The target was an OmpR/PhoB-type domain-containing protein from an unclassified Azospirillum.

Target sequence: MEGVLSLGVFGLPHRQLEAVRAGAFELLDVSPDQAAAAPVAAFLLGWDGQAPAAARRVRGAGYGGPLIAALDGHNVDAIAAALAHGCDDAQAFPLHPRELAARIAAIRRRAAPPLRTRVRCGRLEIGRDGSDPLVDGKPLKVSPNCAKVLGIVAAARHPVPLPRIATALYGDDPPPSKTVNTYLCMLRSIMAAATGEDGWLALHDGGYVLHRPVG

Starting nanobody, numbered sequentially along the chain: QVQLQESGGGLVQAGGSLRLSCAVSGSSIFRLNMGWYRQAPGKQREFVASINFLGNTNYRDSVKGRFTISRDNAKNTVYLQMNSLKPEDTAVYYCNAFPPDLLGLGGGDNYWGQGTQVTVSS

Modelled complex:
């Protein structure tokens, strides 16, 4: 009984949480800015007038896991707004804990990278197995760390902040943050030279994305 | 397999200080994100402070400037120095450990200690 699943909660009134407390979750009061610092399997966000900014703060803080808007009734406009601002789902609360668990699992299944598949982005093909990236089917010569950085960004569903790239790359023994910036700069130069196109690695909402250049 | 043991709680007058310790066994903490949470009766367990494996700290707004989280990787121990304590700080304080979420899919299993009571009298 060592591991337990936790849910981050912010901005939900007590009555919305009653049914969820009957479930097998530990509920943690965590602000949006701290979502990535907390051990949460999903983040529940009460949907009020400040909630769109809070949802963006959750994602901007580097939290890439399930984010579910908790509504006070069925409301198409609120659902659309929640999804537009980075939530994976929007549901009226209170929600039955078995339904909540199923929705969290479905979000995590959709987000999980395919095993052994390569990520394709236009002319680029990026592997998760440590293989060289391909440009038009031909290997792009990069260092192993550059290949890992590219793979991390390519596999993500949301923009990847520098600290999360550093975490994913070095895990146990992180170098100074400038090292990750160096790999990103080298990748931009190498990719531009190899393809004749800029903008493959773009900064968006405080994180990096792999972006197919228009030209 | 990861086990966490808190110590250092107790009764203290408002304005006083306490230092909580969390000894970890079964894994080295230098690869883990560490945190302190607290829970008063009838309330959700709430975030107090965290220190990630990179050394970056975060604090709940109500404790910022009063509490300091630190880690000693050689002793496999995390500390919470609590200064200028207030009656509203009264709670059971829990140490937490969890691996970094490298893929951004959301956290998996995480580990908790059994808690240490902090009581701040007015």
């Amino acid at each position: 009984m060592e591991g337990v699943l936790s849910l981050g909660v912010f901005g939900l009134p007590h009555r919305q949480l009653e049914a969820v407390r009957a479930g097998a979750f530990e509920l943690l009061d965590v602000s949006p800015d701290q979502a990535a610092a907390a051990p949460v399997a999903a983040f529940l966000l009460g949907w009020d007038g400040q909630a769109p900014a809070a949802a963006r703060r959750v994602r901007g803080a580097g939290y890439g896991g399930p984010l579910i808007a908790a509504l006070d009734g069925h409301n198409v406009d609120a659902i659309a707004a929640a999804l537009a601002h980075g939530c994976d789902d929007a549901q009226a609360f209170p929600l039955h804990p078995r339904e909540l668990a199923a929705r969290i699992a479905a979000i995590r299944r959709r987000a999980a990278p395919p095993l052994r598949t390569r990520v394709r982005c236009g002319r680029l093909e990026i592997g998760r197995d440590g293989s060289d990236p391909l440009v038009d089917g031909k290997p792009l010569k990069v260092s192993p760390n550059c290949a890992k950085v590219l793979g991390i960004v390519a596999a993500a569903r949301h923009p990847v902040p520098l600290p999360r790239i550093a975490t994913a790359l070095y895990g146990d023994d992180p170098p100074p943050s400038k090292t990750v910036n160096t790999y990103l700069c080298m990748l931009r130069s190498i990719m531009a030279a190899a393809t004749g196109e800029d903008g493959w690695l773009a900064l968006h909402d405080g994180g990096y994305v792999l972006h197919r250049p228009v030209g | 397999q990861v086990q966490l043991q808190e110590s250092g709680g107790g009764l203290v007058q408002a304005g006083g200080s306490l230092r909580l310790s969390c000894a970890v066994s079964g894994s080295s903490i230098f690869r883990l994100n560490m945190g302190w949470y607290r829970q008063a009766p009838g309330k959700q367990r709430e975030f107090v402070a965290s220190i990630n494996f990179l050394g970056n700290t975060n604090y709940r707004d109500s404790v910022k400037g009063r509490f300091t989280i630190s880690r000693d990787n050689a002793k496999n121990t995390v500390y919470l120095q609590m200064n200028s304590l207030k009656p509203e700080d009264t709670a059971v304080y829990y140490c937490n450990a969890f691996p970094p979420d490298l893929l951004g899919l959301g956290g998996g299993d995480n580990y908790w200690g059994q808690g240490t009571q902090v009581t701040v009298s007015s």

All structures and binding outcomes described here were predicted by computation, and none was measured.

## Variant 1: position 107

When the binder was given serine in place of Gly107, it was predicted to bind more strongly. This CDR3 residue kept its backbone hydrogen bonds to target Val40 and Arg108 and now also rested against target Pro39 and Val40. A small side chain apparently added contact without disturbing the backbone, and the variant became the working design.

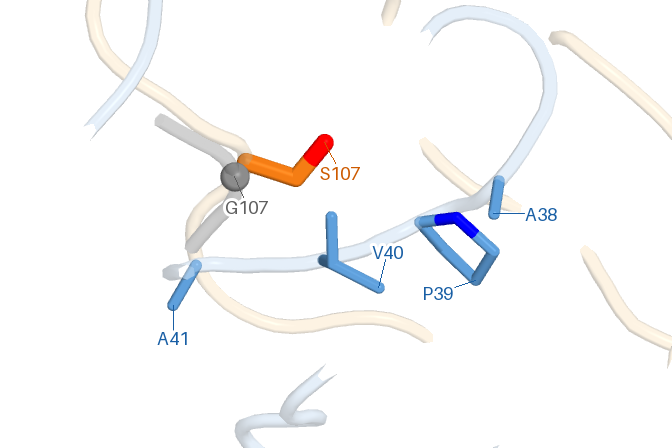
Serine (orange) in place of Gly107 (gray), with target residues Ala38 to Ala41 in blue. In every panel, a dashed line is a polar contact in that particular model; only those that persist from model to model count as bonds in the text.

## Variant 2: positions 54 and 110

Predicted binding, given glutamate in place of Leu54 and serine in place of Asn110, rose. In CDR2, position 54 exchanged packing against target Leu169 for a glancing contact with target Pro174. In CDR3, Ser110 retained backbone pairing with target Val4 and contact with Pro39, but lacked the asparagine's side-chain hydrogen bonds. Binder Arg31 and Leu102 gained packing against target Asp172 and Thr167, respectively, which may have compensated. Both mutations were carried forward.

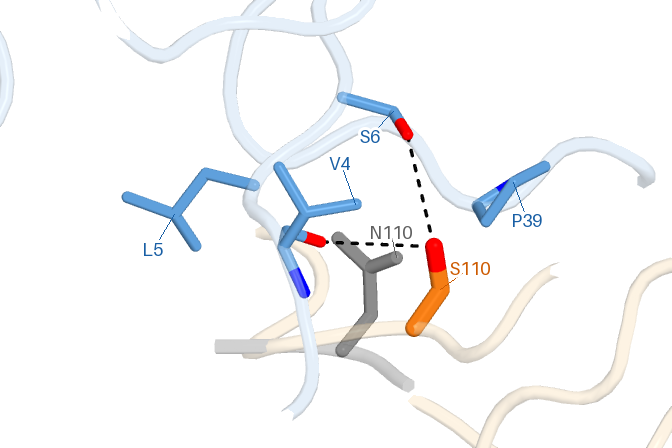
Serine in place of Asn110, beside target Val4, Leu5, Ser6 and Pro39.

## Variant 3: positions 31 and 98

With glycine in place of Arg31 and tryptophan in place of Phe98, modelled binding deteriorated relative to the working design. In CDR1, position 31 lost its salt bridge to target Asp172, whereas the larger CDR3 ring kept its contacts with target Ala38 and Pro39 and reached Ala37. The lost charge pair seemed the likelier cause, although the effects were not separated. Neither mutation was kept.

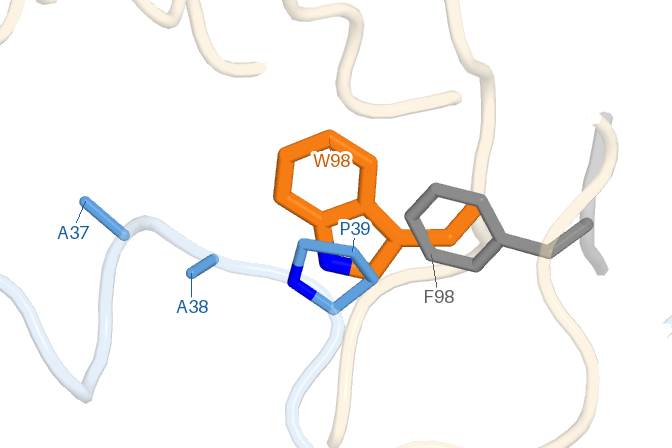
Tryptophan in place of Phe98, beside target Ala37, Ala38 and Pro39.

## Variant 4: positions 106 and 111

When the binder received leucine in place of Gly106 and isoleucine in place of Tyr111, it was predicted to bind far less strongly. In CDR3, Gly106 had made a backbone hydrogen bond to target Arg108, and Tyr111 had lain against target Glu2 and Gly3. The variant could not be placed reliably on the target, so no contacts explained the loss, and it was discarded.

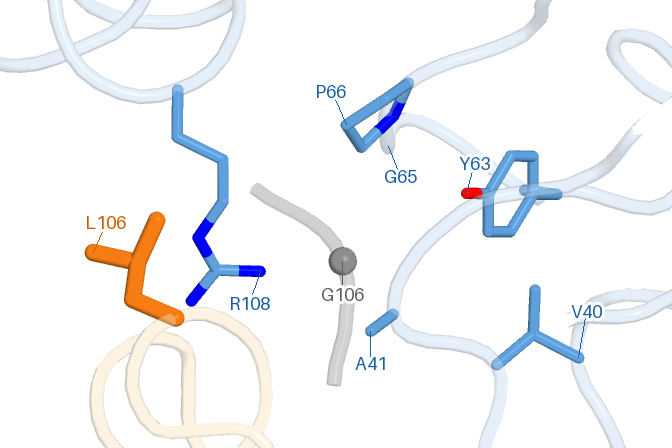
Leucine in place of Gly106, overlaid on the earlier pose near target Tyr63, Gly65 and Arg108.

## Variant 5: position 31

Computed binding, given leucine in place of Arg31, dropped sharply. The arginine had both packed against target Asp172 and formed a salt bridge with it, whereas leucine found no lasting partner. This single mutation suggested that a long, positively charged side chain mattered here, consistent with variant 3. Arginine was retained.

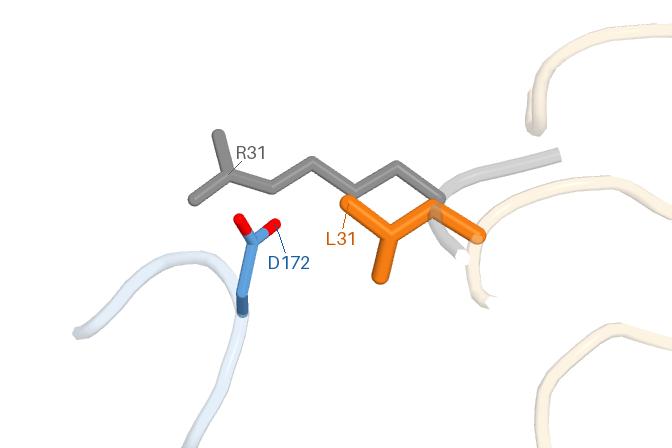
Leucine in place of Arg31, shown with target Asp172.

## Variant 6: position 98

With methionine in place of Phe98, predicted binding deteriorated greatly against the working design. Methionine still touched target Ala38 and Pro39, but contacts elsewhere were lost, including binder Arg31's packing against target Asp172 and binder Ser107's backbone hydrogen bond to target Arg108. A rigid aromatic ring may have supported the surrounding interface better than a flexible chain. The mutation was rejected.

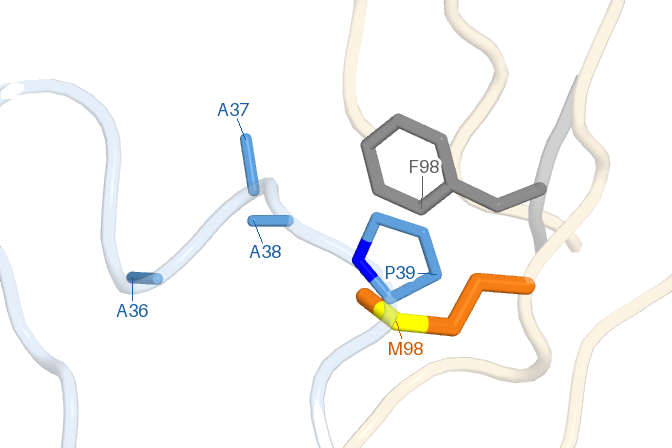
Methionine in place of Phe98, beside target Ala36 to Pro39.

## Variant 7: positions 109 and 110

When the binder carried tyrosine in place of Asp109 and arginine in place of Ser110, it was expected to bind much more weakly. Binder Asp109 had contacted target Gly3 and Val4, and Ser110 had paired with the backbone of that valine. No dependable complex emerged, and the pair was dropped. Arginine may have been too bulky beside target Pro39, but its effect was not isolated.

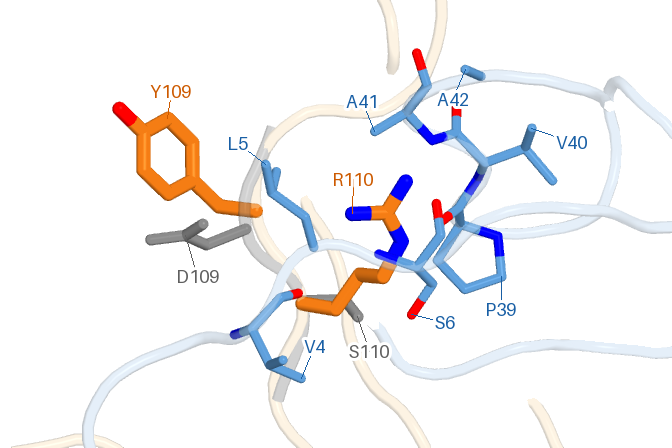
Tyrosine in place of Asp109 and arginine in place of Ser110, overlaid on the earlier pose near target Val4, Ser6 and Pro39.

## Variant 8: positions 52, 106 and 109

Modelled binding, given phenylalanine in place of Asn52, proline in place of Gly106 and tyrosine in place of Asp109, fell steeply. Asn52 in CDR2 had made no stable contact, while the two CDR3 residues had engaged target Arg108, Gly3 and Val4. The new binding mode was too uncertain to show which mutation was responsible, and none was kept.

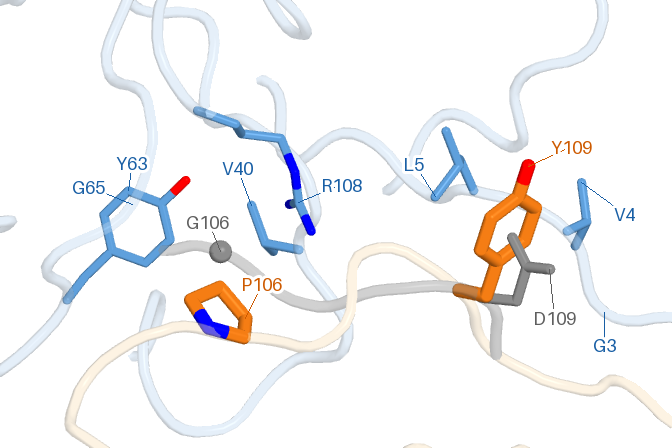
Proline in place of Gly106 and tyrosine in place of Asp109, overlaid on the earlier pose near target Val4, Tyr63 and Arg108.

## Variant 9: positions 98 and 109

With glycine in place of Phe98 and glutamine in place of Asp109, computed binding was far poorer than in the working design. Glycine removed the ring that had covered target Ala38 and Pro39, and glutamine removed a charge near target Gly3 and Val4. Loss of the ring was a plausible cause, in line with variant 6, but no reliable structure was available to confirm it. The variant was set aside.

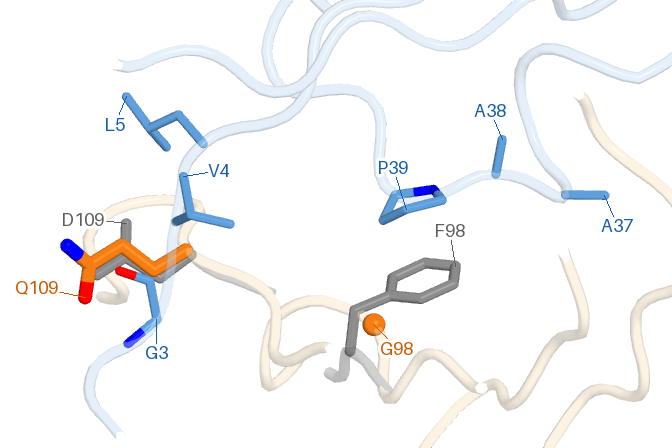
Glycine in place of Phe98 and glutamine in place of Asp109, overlaid on the earlier pose near target Gly3, Val4, Ala38 and Pro39.

## Variant 10: position 107

When the binder was given tryptophan in place of Ser107, it was predicted to bind far less strongly. Serine had fitted closely against target Pro39 and Val40, hydrogen bonding to the Val40 backbone, whereas the tryptophan variant had no well-defined placement. Since glycine and serine had both been accommodated, the site probably lacked room for an indole ring. Serine stayed.

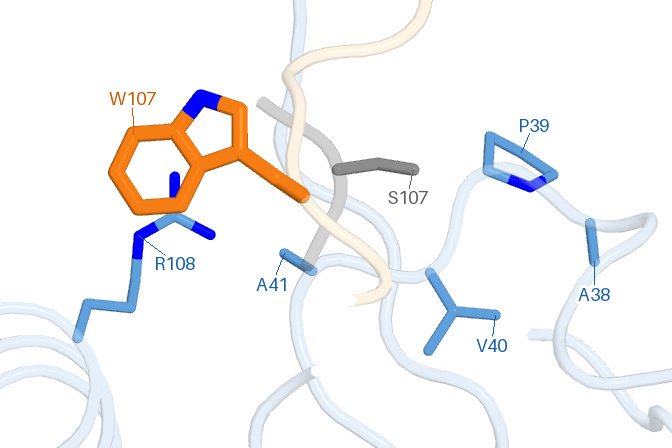
Tryptophan in place of Ser107, overlaid on the earlier pose near target Pro39, Val40 and Arg108.

## Variant 11: position 54

Predicted binding, given leucine in place of Glu54, dropped. Glutamate had only grazed target Pro174, and the restored leucine made no persistent contact, so direct interactions did not explain the difference. The reversion nevertheless indicated that glutamate had contributed to the gain in variant 2, and it was retained.

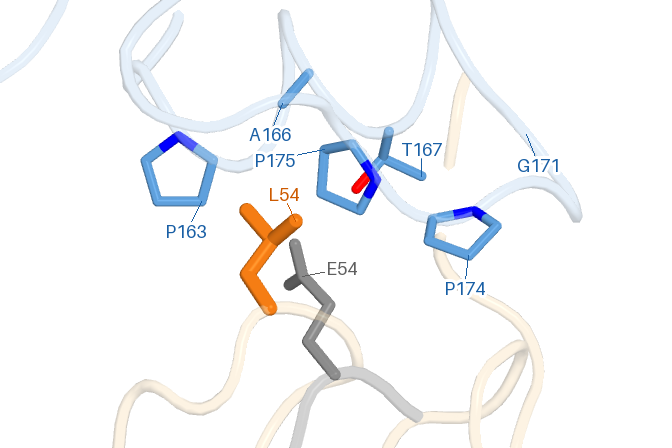
Leucine in place of Glu54, shown with target Thr167, Pro174 and Pro175.

## Variant 12: positions 54, 96 and 102

With leucine in place of Glu54, arginine in place of Asn96 and lysine in place of Leu102, modelled binding deteriorated severely relative to the working design. In CDR3, Asn96 had lightly touched target Pro39, and Leu102 had leaned on target Thr167. The variant yielded no trustworthy complex and was rejected. Two long cationic side chains may have compounded the cost of the reversion, particularly with target Arg164 near binder position 102.

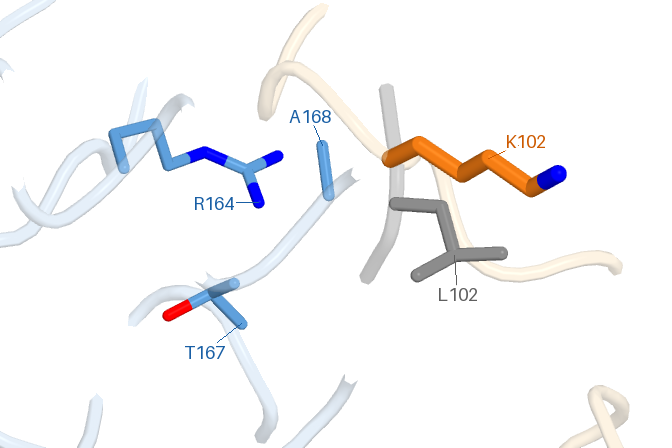
Lysine in place of Leu102, shown with target Arg164, Thr167 and Ala168.

## Variant 13: positions 54, 107 and 110

When the binder received threonine in place of Glu54, glycine in place of Ser107 and aspartate in place of Ser110, it was expected to bind much more weakly. Its position on the target was unresolved. The mutations removed two residues already found favorable and introduced a charge where Ser110 had met the nonpolar target Pro39. Any of these could have contributed, and the working design was unchanged.

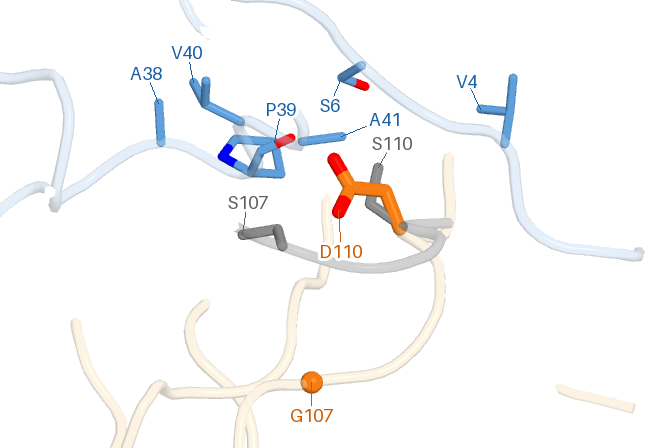
Glycine in place of Ser107 and aspartate in place of Ser110, overlaid on the earlier pose near target Val4, Pro39 and Val40.

## Variant 14: positions 102 and 109

Computed binding, given isoleucine in place of Leu102 and tyrosine in place of Asp109, rose. Position 102 moved its contact from target Thr167 to Ala168. Tyrosine kept the contacts with target Gly3 and Val4 and extended them to Leu5, a nonpolar stretch that plausibly suited a ring better than a carboxylate. Binder Gln44 also gained contact with target Asp29.

Neither mutation could be credited alone, and both entered the working design. Tyr109 had also been present in variants 7 and 8, so those losses probably depended on the accompanying residues.

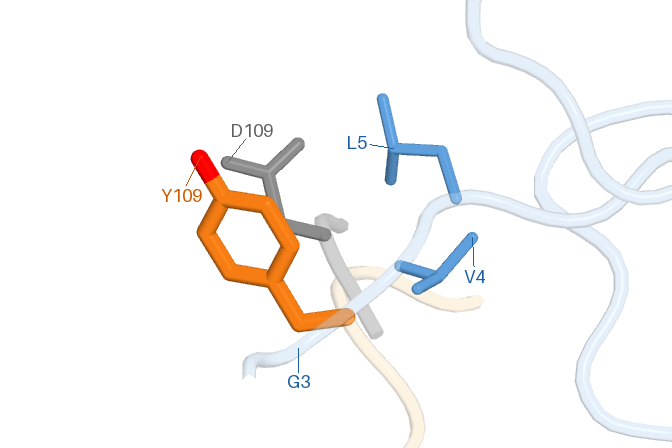
Tyrosine in place of Asp109, beside target Gly3, Val4 and Leu5.

## Variant 15: positions 98, 106 and 111

With tryptophan in place of Phe98, proline in place of Gly106 and isoleucine in place of Tyr111, predicted binding improved over the working design. The binder shifted on the target. Its Trp98 contacted target Pro39 but not Ala38, while Pro106 kept the backbone hydrogen bond to target Arg108 and added packing against target Tyr63. Position 111 moved from target Glu2 and Gly3 to Met1 and Glu2. Binder Gly108 gained backbone pairing with target Ser6, although binder Tyr37 and Gln44 lost contacts.

Proline may have stiffened the loop in a useful shape, but the gain belonged to the set, which was carried forward. Each mutation had previously appeared in a poorer variant, showing how little a combination revealed about its individual members.

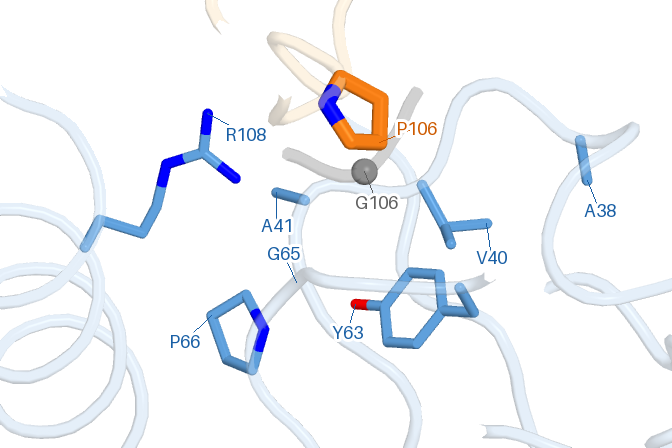
Proline in place of Gly106, shown with target Val40, Tyr63, Gly65 and Arg108.

## Variant 16: position 56

When the binder carried aspartate in place of Asn56, it was predicted to bind about as strongly as before. Neither residue at this CDR2 position made sustained contact with the target, which probably explained why the added charge mattered so little. The mutation was not adopted.

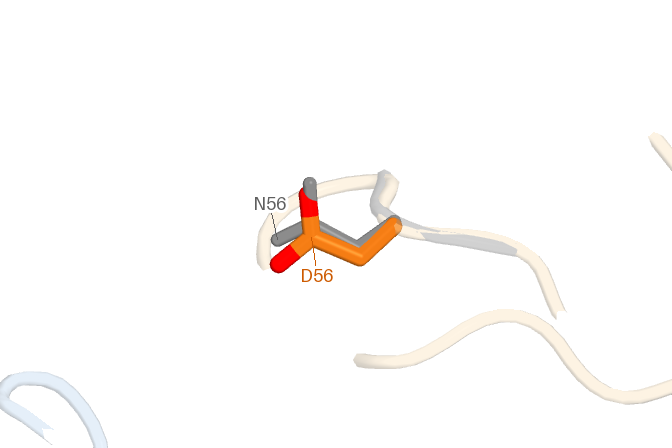
Aspartate in place of Asn56, with no target residue near enough to be drawn.

## The final design and the target's preferences

Variant 15 was the best design overall, with far better predicted binding than the starting nanobody and a confidently modelled interface. It had acquired Glu54, Trp98, Ile102, Pro106, Ser107, Tyr109, Ser110 and Ile111.

Final sequence: QVQLQESGGGLVQAGGSLRLSCAVSGSSIFRLNMGWYRQAPGKQREFVASINFEGNTNYRDSVKGRFTISRDNAKNTVYLQMNSLKPEDTAVYYCNAWPPDILGLPSGYSIWGQGTQVTVSS

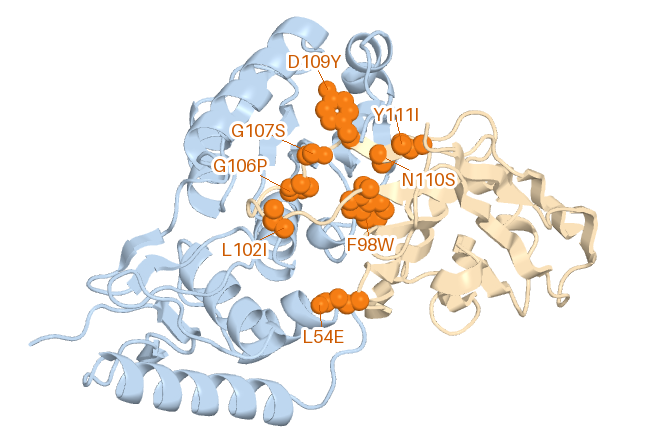
The final complex, with the target in pale blue, the binder in pale orange and the side chains that differ from the start as orange spheres.

The predictions favored an interface shared between the framework and CDR3. In the framework, which was never varied, Arg45 formed a salt bridge with target Glu26, Arg45 and Phe47 paired with the backbone of target Asp29, and Tyr37 and Trp112 covered target Leu28.

In CDR3, they favored an aromatic residue at position 98 over target Pro39, and small residues at 107, 108 and 110, the last two pairing their backbones with target Ser6 and Val4. Largely nonpolar side chains surrounded these: Leu105 against target Arg108, Ala111 and Ala112, Pro106 against target Tyr63, Tyr109 along target Gly3 to Leu5, and Ile111 against target Met1 and Glu2. The new residues at 98, 102, 106, 109, 110 and 111 were supported only in combination. Single mutations also favored keeping binder Arg31, Glu54 and Ser107, although none was among the main contacts of the final model.

The predictions argued against a bulky residue at binder position 107, a nonaromatic residue at 98, and leucine in place of the charged residues at 31 and 54. More tentatively, because it was only tried alongside other mutations, they disfavored a charge of either sign at 110.